# Minibinder variants against a Bacillus enoyl reductase

The target is enoyl-(acyl carrier protein) reductase from Bacillus sp. OK048.

Target sequence: MLRHPTQPEPRCIYLLQNDLFVPLFRVKLGVRQFLHLQQSLPRLQPMQAAAKVMKEQGSGKIINLASVAGAVGDLGISSYTASKAAVINLTRSLALEWVRYGIQVNAMGPAYIETEMNRVELSNPKVREKIVGKTPMNRLGVADELAGVAILLASDASNYMTGQTVFVDGGWLAQ

Starting binder sequence: LSGLTPEQRERQKALDREIMQKLVDFIQDYAKENNKHLRVIIKAELGPQYVVDGDNVRFYDPDQ

Computed backbone of the complex, before any changes:
């Protein structure tokens, strides 16, 4: 039983507060297509169910995946940078809305991290040199270097952190 | 106004999912080593999300 009938549920959040990304989707699909898509999406209950448990417990952690692209632009990716900027500011808004439930809402903002999925692309010397040359630490990050922030944001060590984006970026944003 | 093609956007969302899975793995390893019960939602934009509830991890894709 994931939902308690006597617990208040914030009904006003399921379309406008739950999903600030809706305006970014409109830029591509147009208003009419956006409304039909929104109506036909599965009513995603897993996040609502998990959030309900967090509200009942009076504690919980939400980690949004942002990017350095949310804090600085780059050529040829304006819709991506806009969407990641929305994540950063949505993190602030949701943090404020959920303080009363004892839930912290934060984001992690990686720069360029080498993964198995992007390894082949990043083996191209011209692509790699361009990214590395723009990175103050002169290298890509590796996934293990995200672990500390992931653990911080998931654990009681971050109980006084909410609405923040923590960047793991090799200095990308400091320059 | 320039933007990603649909293919580039799907690839970027797939890269985000790969990162999110690694975050889940780090969080679960930490929780197991320290006997913690962590309750965490990890979320990208309108795409996939992970719910960590102690030893239980659930992945949800609103497109499926």

All structures and outcomes described here are model predictions, not experimental results.

## 1. V40F

V40F is predicted to outperform the starting design and becomes the parent. On the binder's first strand, Val40 contacts target Lys61, Ile63 and Ala154. Phe40 loses Ile63, but its larger hydrophobic surface may better cover Ala154 and the aliphatic stem of Lys61.

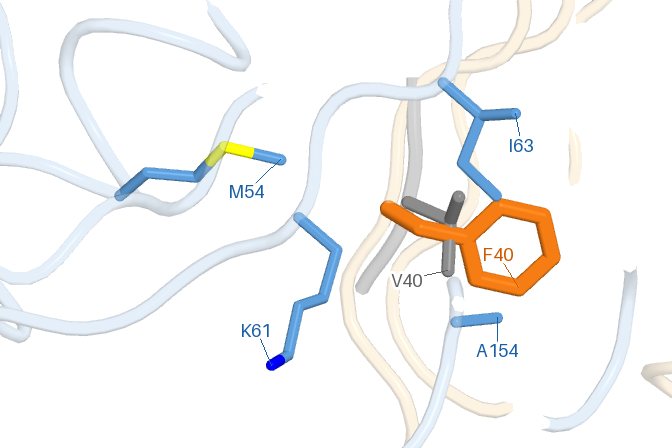
V40F, with the old side chain gray, the new one orange, and target Met54, Lys61, Ile63 and Ala154 blue. Throughout, dashed lines are the polar contacts of just the one model drawn; the description keeps to bonds found in a majority of the models.

## 2. Q64E

With Q64E, predicted affinity will probably stay put, so the parent is kept. The binder's terminal Gln64 only grazes target Arg43, and Glu64 only grazes target Glu9, suggesting that neither contributes much.

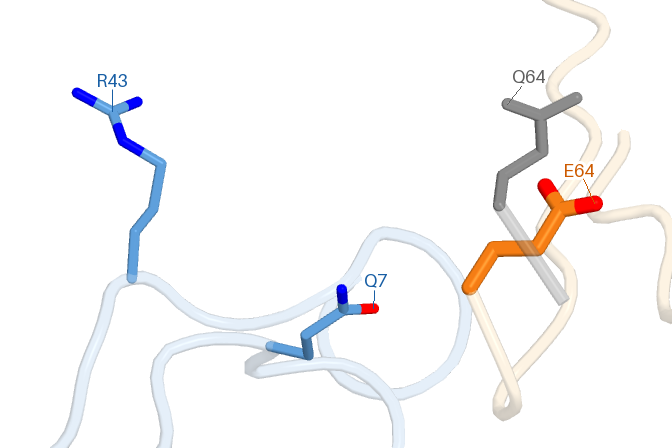
Q64E with target Gln7 and Arg43.

## 3. Q49Y

Q49Y appears beneficial to modelled binding and is carried forward. On the binder's second strand, Gln49 hardly reaches target Met47. Tyr49 rests against target Leu44 and Met47 and hydrogen-bonds to the backbone of Arg43 and Met47. A ring with a polar tip plausibly suits this patch, although binder Met20 loses contact with target Leu65.

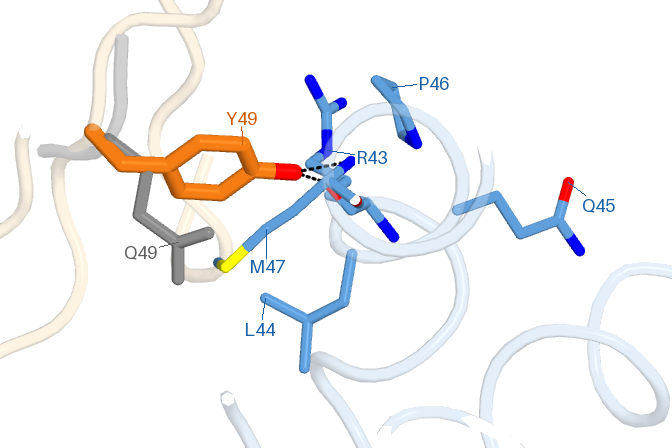
Q49Y with target Arg43, Leu44, Pro46 and Met47.

## 4. A14K

Under A14K, computed affinity holds steady, and the parent stays. Both alanine and lysine at this binder helix position contact target Met117, and the longer chain finds no new partner.

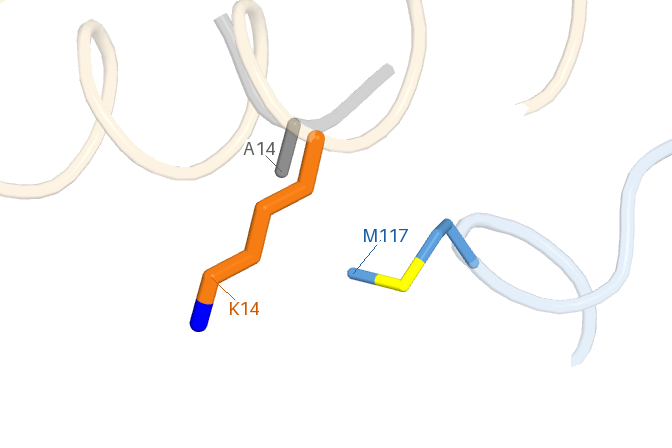
A14K with target Met117.

## 5. S2G/R9L/E18R/V57R

The set S2G/R9L/E18R/V57R is predicted to underperform the parent and is dropped. In the binder helix, Glu18 hydrogen-bonds to target Thr115 and the backbone of Glu116 and Met117. Arg18 trades these bonds for a salt bridge with target Glu116. Binder Gly2 still bonds to the target through its backbone, while positions 9 and 57 make no stable contact before or after. Losing the acceptor at position 18 is a plausible cause, but that mutation is not isolated.

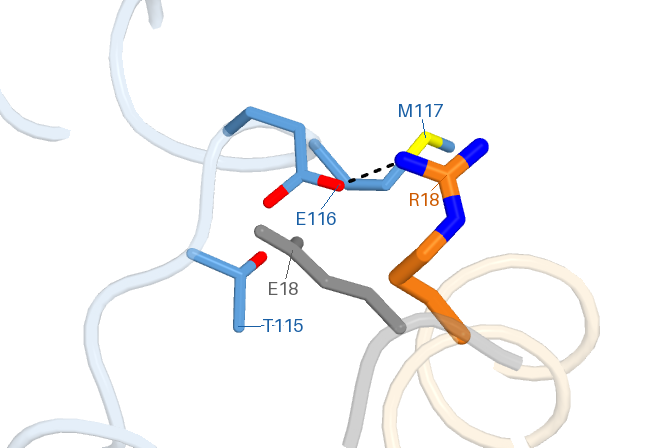
E18R with target Thr115, Glu116 and Met117.

## 6. E45W/G47L/F59E/D61E

With E45W/G47L/F59E/D61E, affinity is expected to decrease, so the parent stands. In a binder loop, Glu45 hydrogen-bonds to target Ser83, forms a salt bridge with Lys84 and touches Val87. Trp45 instead lies against target Ser40 and Ser83, bonding to the Ser40 backbone. The other mutated sites have little or no target contact. The binder shifts, and its Glu18 loses the bond to target Thr115. The lost polar contacts may matter, though no single mutation can be blamed.

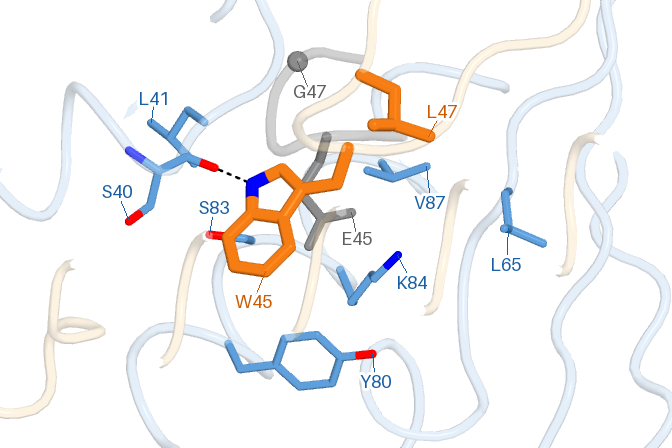
E45W/G47L with target Ser40, Ser83, Lys84 and Val87.

## 7. E45L

E45L appears severely detrimental to predicted binding and is discarded. The binder can no longer be placed reliably, so its new contacts are unknown. Leucine cannot reproduce the bonds from binder Glu45 to target Ser83 and Lys84, which suggests that this site needs a polar partner.

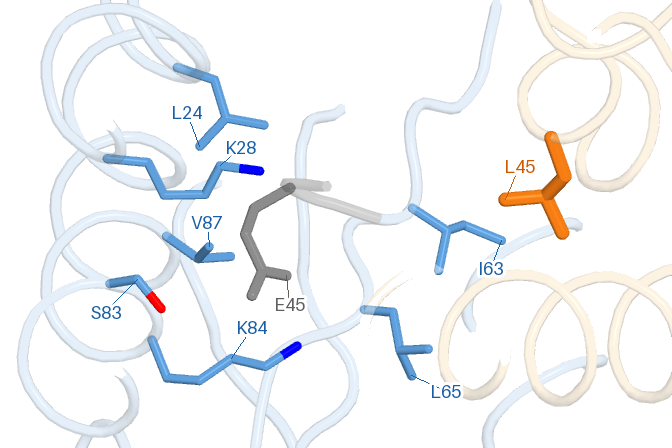
E45L laid onto the parent's pose, with target Ser83, Lys84 and Val87.

## 8. A14G/L23F/L38E/F59L

Under A14G/L23F/L38E/F59L, computed affinity goes down sharply, no dependable pose emerges, and the parent is retained. In the parent's helix, Leu23 sits against target Met108, Leu146 and Ala150, and Ala14 against target Met117. Phenylalanine may crowd the first site, and glycine may loosen the helix. Binder Leu38 only brushes the target and Phe59 has no stable contact with it. The individual effects cannot be separated.

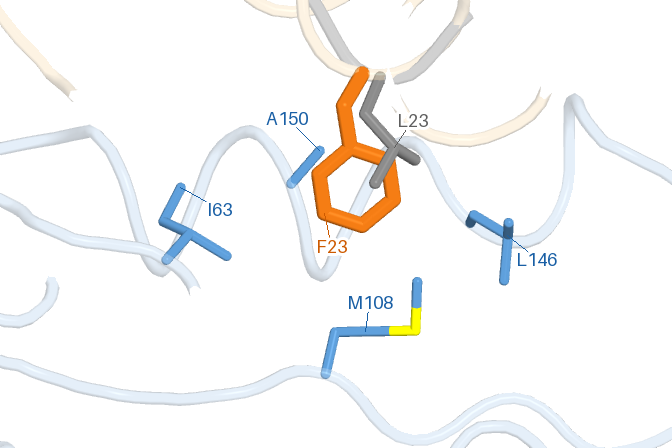
L23F with target Ile63, Met108, Leu146 and Ala150.

## 9. G3D/K22L/K43A/A44S

The set G3D/K22L/K43A/A44S outperforms the parent in the prediction and replaces it. In the binder's opening loop, Gly3 scarcely meets target Ser79, whereas Asp3 contacts target Ile77 and hydrogen-bonds to the side chains and backbone of Ser78 and Ser79. On the first strand, binder Ala43 gives up lysine's contacts with target Leu20 and Asn64 but keeps Met47 and the backbone bonds to Ile63 and Leu65. Binder Leu22 and Ser44 touch the target only lightly.

The pose shifts, so that binder Asp16 gains a salt bridge with target Lys84 while binder Tyr49 loses its hydrogen bonds. The improvement cannot be assigned to any one mutation.

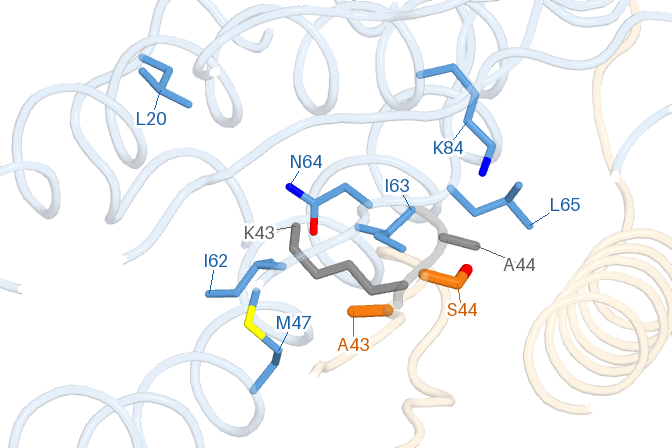
K43A/A44S with target Leu20, Met47, Ile63, Asn64, Leu65 and Lys84.

## 10. F40K

With F40K, affinity is expected to decrease greatly, and Phe40 stays. Binder Lys40 still contacts target Lys61 and Ala154 and adds a bond to the Ala154 backbone, while the pose shifts. These contacts alone do not explain so large a loss. Replacing a hydrophobic ring with a positive charge beside target Lys61 may be the cost.

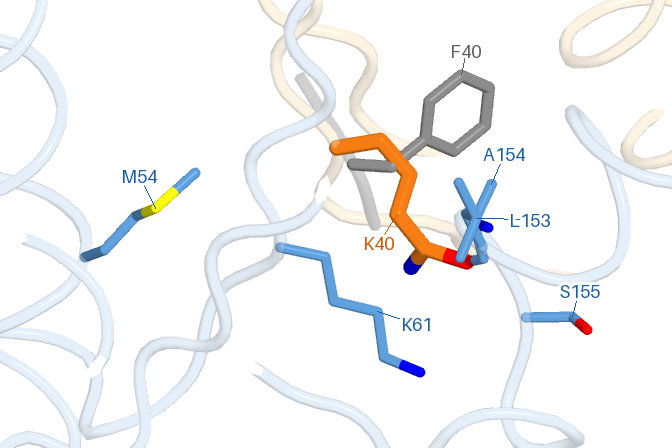
F40K with target Lys61, Leu153, Ala154 and Ser155.

## 11. D63E

D63E appears inconsequential for modelled binding and is not adopted. In the binder's tail, Glu63 loses the salt bridge that Asp63 makes with target Arg43. The binder shifts and its Tyr49 regains bonds to the target backbone, which may compensate.

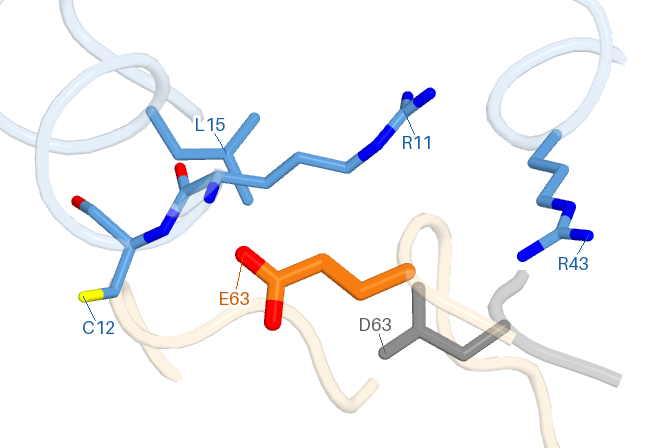
D63E with target Arg11, Cys12 and Arg43.

## 12. D3Q

Under D3Q, predicted affinity holds steady, and Asp3 remains. Binder Gln3 merely skims target Ser79, losing aspartate's hydrogen bonds, while binder Ser2 gains a backbone bond to that residue. The Asp3 network therefore seems dispensable, however extensive it looks.

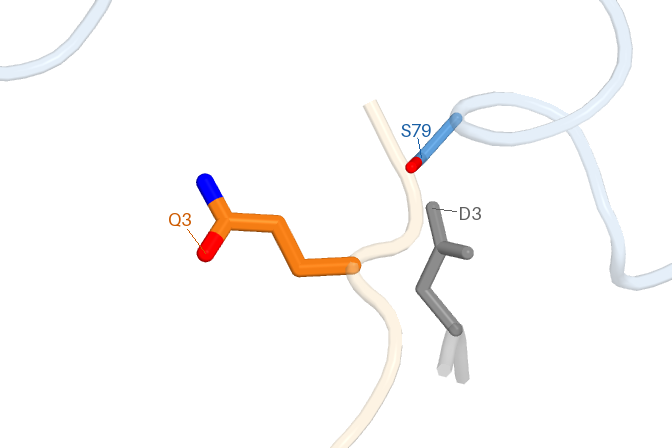
D3Q with target Ser79, the parent laid onto the new pose.

## 13. E45Q

E45Q is predicted to match the parent, which is kept. Binder Gln45 hydrogen-bonds to target Ser83 and Lys84 and adds a backbone bond with target Arg43. Set beside the leucine variant, this suggests that hydrogen bonding matters more here than negative charge.

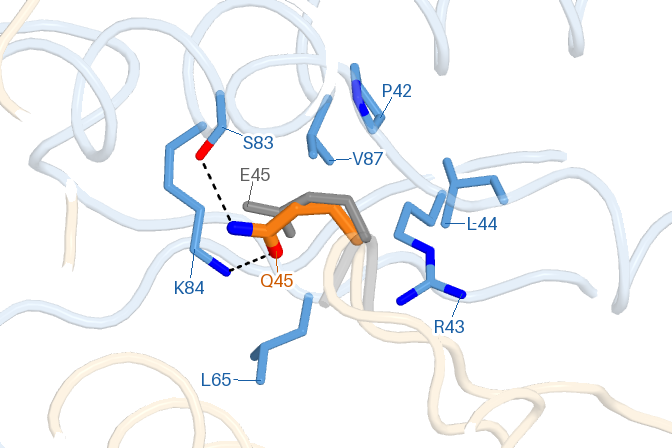
E45Q with target Arg43, Ser83, Lys84 and Val87.

## 14. E18P/Y30K/L38F/I41E

With E18P/Y30K/L38F/I41E, affinity is expected to fall steeply, and the variant, which has no reliable pose, is dropped. Proline removes the binder's Glu18 carboxylate and may distort the helix. Charges replace binder Tyr30, which lies on target Ile151, and binder Ile41, which lies on target Met47, Ala50, Ala51 and Met54. Binder Leu38, beside target Ser155, becomes bulkier. Any of these changes could contribute.

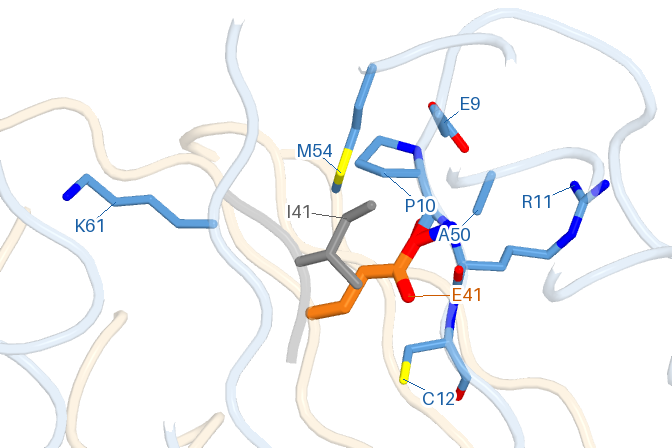
I41E with target Arg11, Ala50, Met54 and Lys61.

## 15. I41G

I41G appears neutral for computed binding, and Ile41 is retained. Binder Gly41 loses all of isoleucine's hydrophobic contacts but keeps the backbone bonds to target Lys61 and Ile63. Strand pairing may matter more than the side chain here, or new contacts, such as binder Asp53 with target Gln57, may offset the loss.

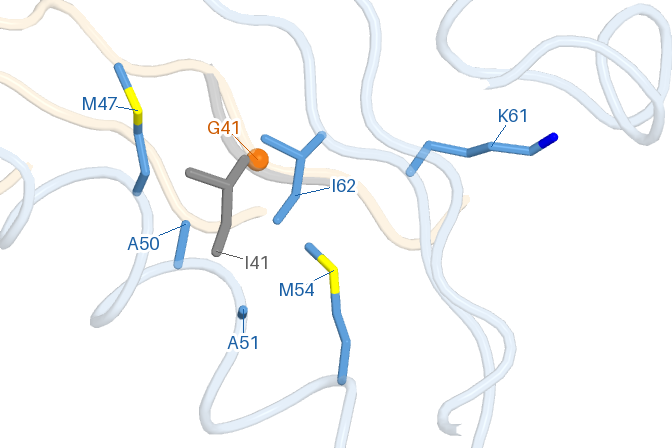
I41G with target Met47, Ala50, Ala51, Met54 and Lys61.

## 16. I42V

Under I42V, modelled affinity holds steady, and the parent is unchanged. On the binder's first strand, valine contacts target Ile63 as isoleucine does, so the smaller branched side chain seems sufficient.

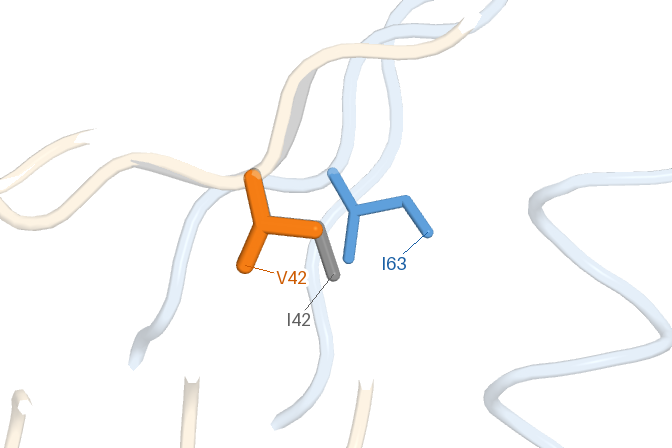
I42V with target Ile63.

## Final design and target preferences

The best design is variant 9, which carries G3D/K22L/V40F/K43A/A44S/Q49Y and is predicted to bind far better than the starting design.

Final binder sequence: LSDLTPEQRERQKALDREIMQLLVDFIQDYAKENNKHLRFIIASELGPYYVVDGDNVRFYDPDQ

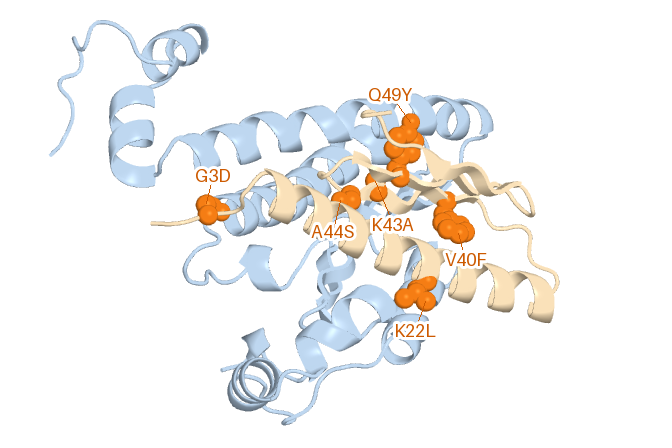
The final complex, with the target pale blue, the binder pale orange and side chains that differ from the start as orange spheres.

The predictions favor a binder strand whose backbone at positions 39, 41 and 43 pairs with target Lys61, Ile63 and Leu65. Alongside it, the binder helix lays Ile19, Leu23, Phe26, Ile27 and Tyr30 on a largely hydrophobic target surface that includes Leu65, Leu146, Ala150 and Ile151.

Single mutations in the binder favor phenylalanine at 40, tyrosine at 49, and glutamate or glutamine at 45 to bond with target Ser83 and Lys84. Binder positions 3, 14, 41, 42, 63 and 64 tolerate the single changes tried.

The clearest things to avoid in the binder are lysine at 40 and leucine at 45. On the weaker evidence of combined mutations, the predictions also favor keeping Glu18 and Leu23 and leaving positions 30 and 41 uncharged.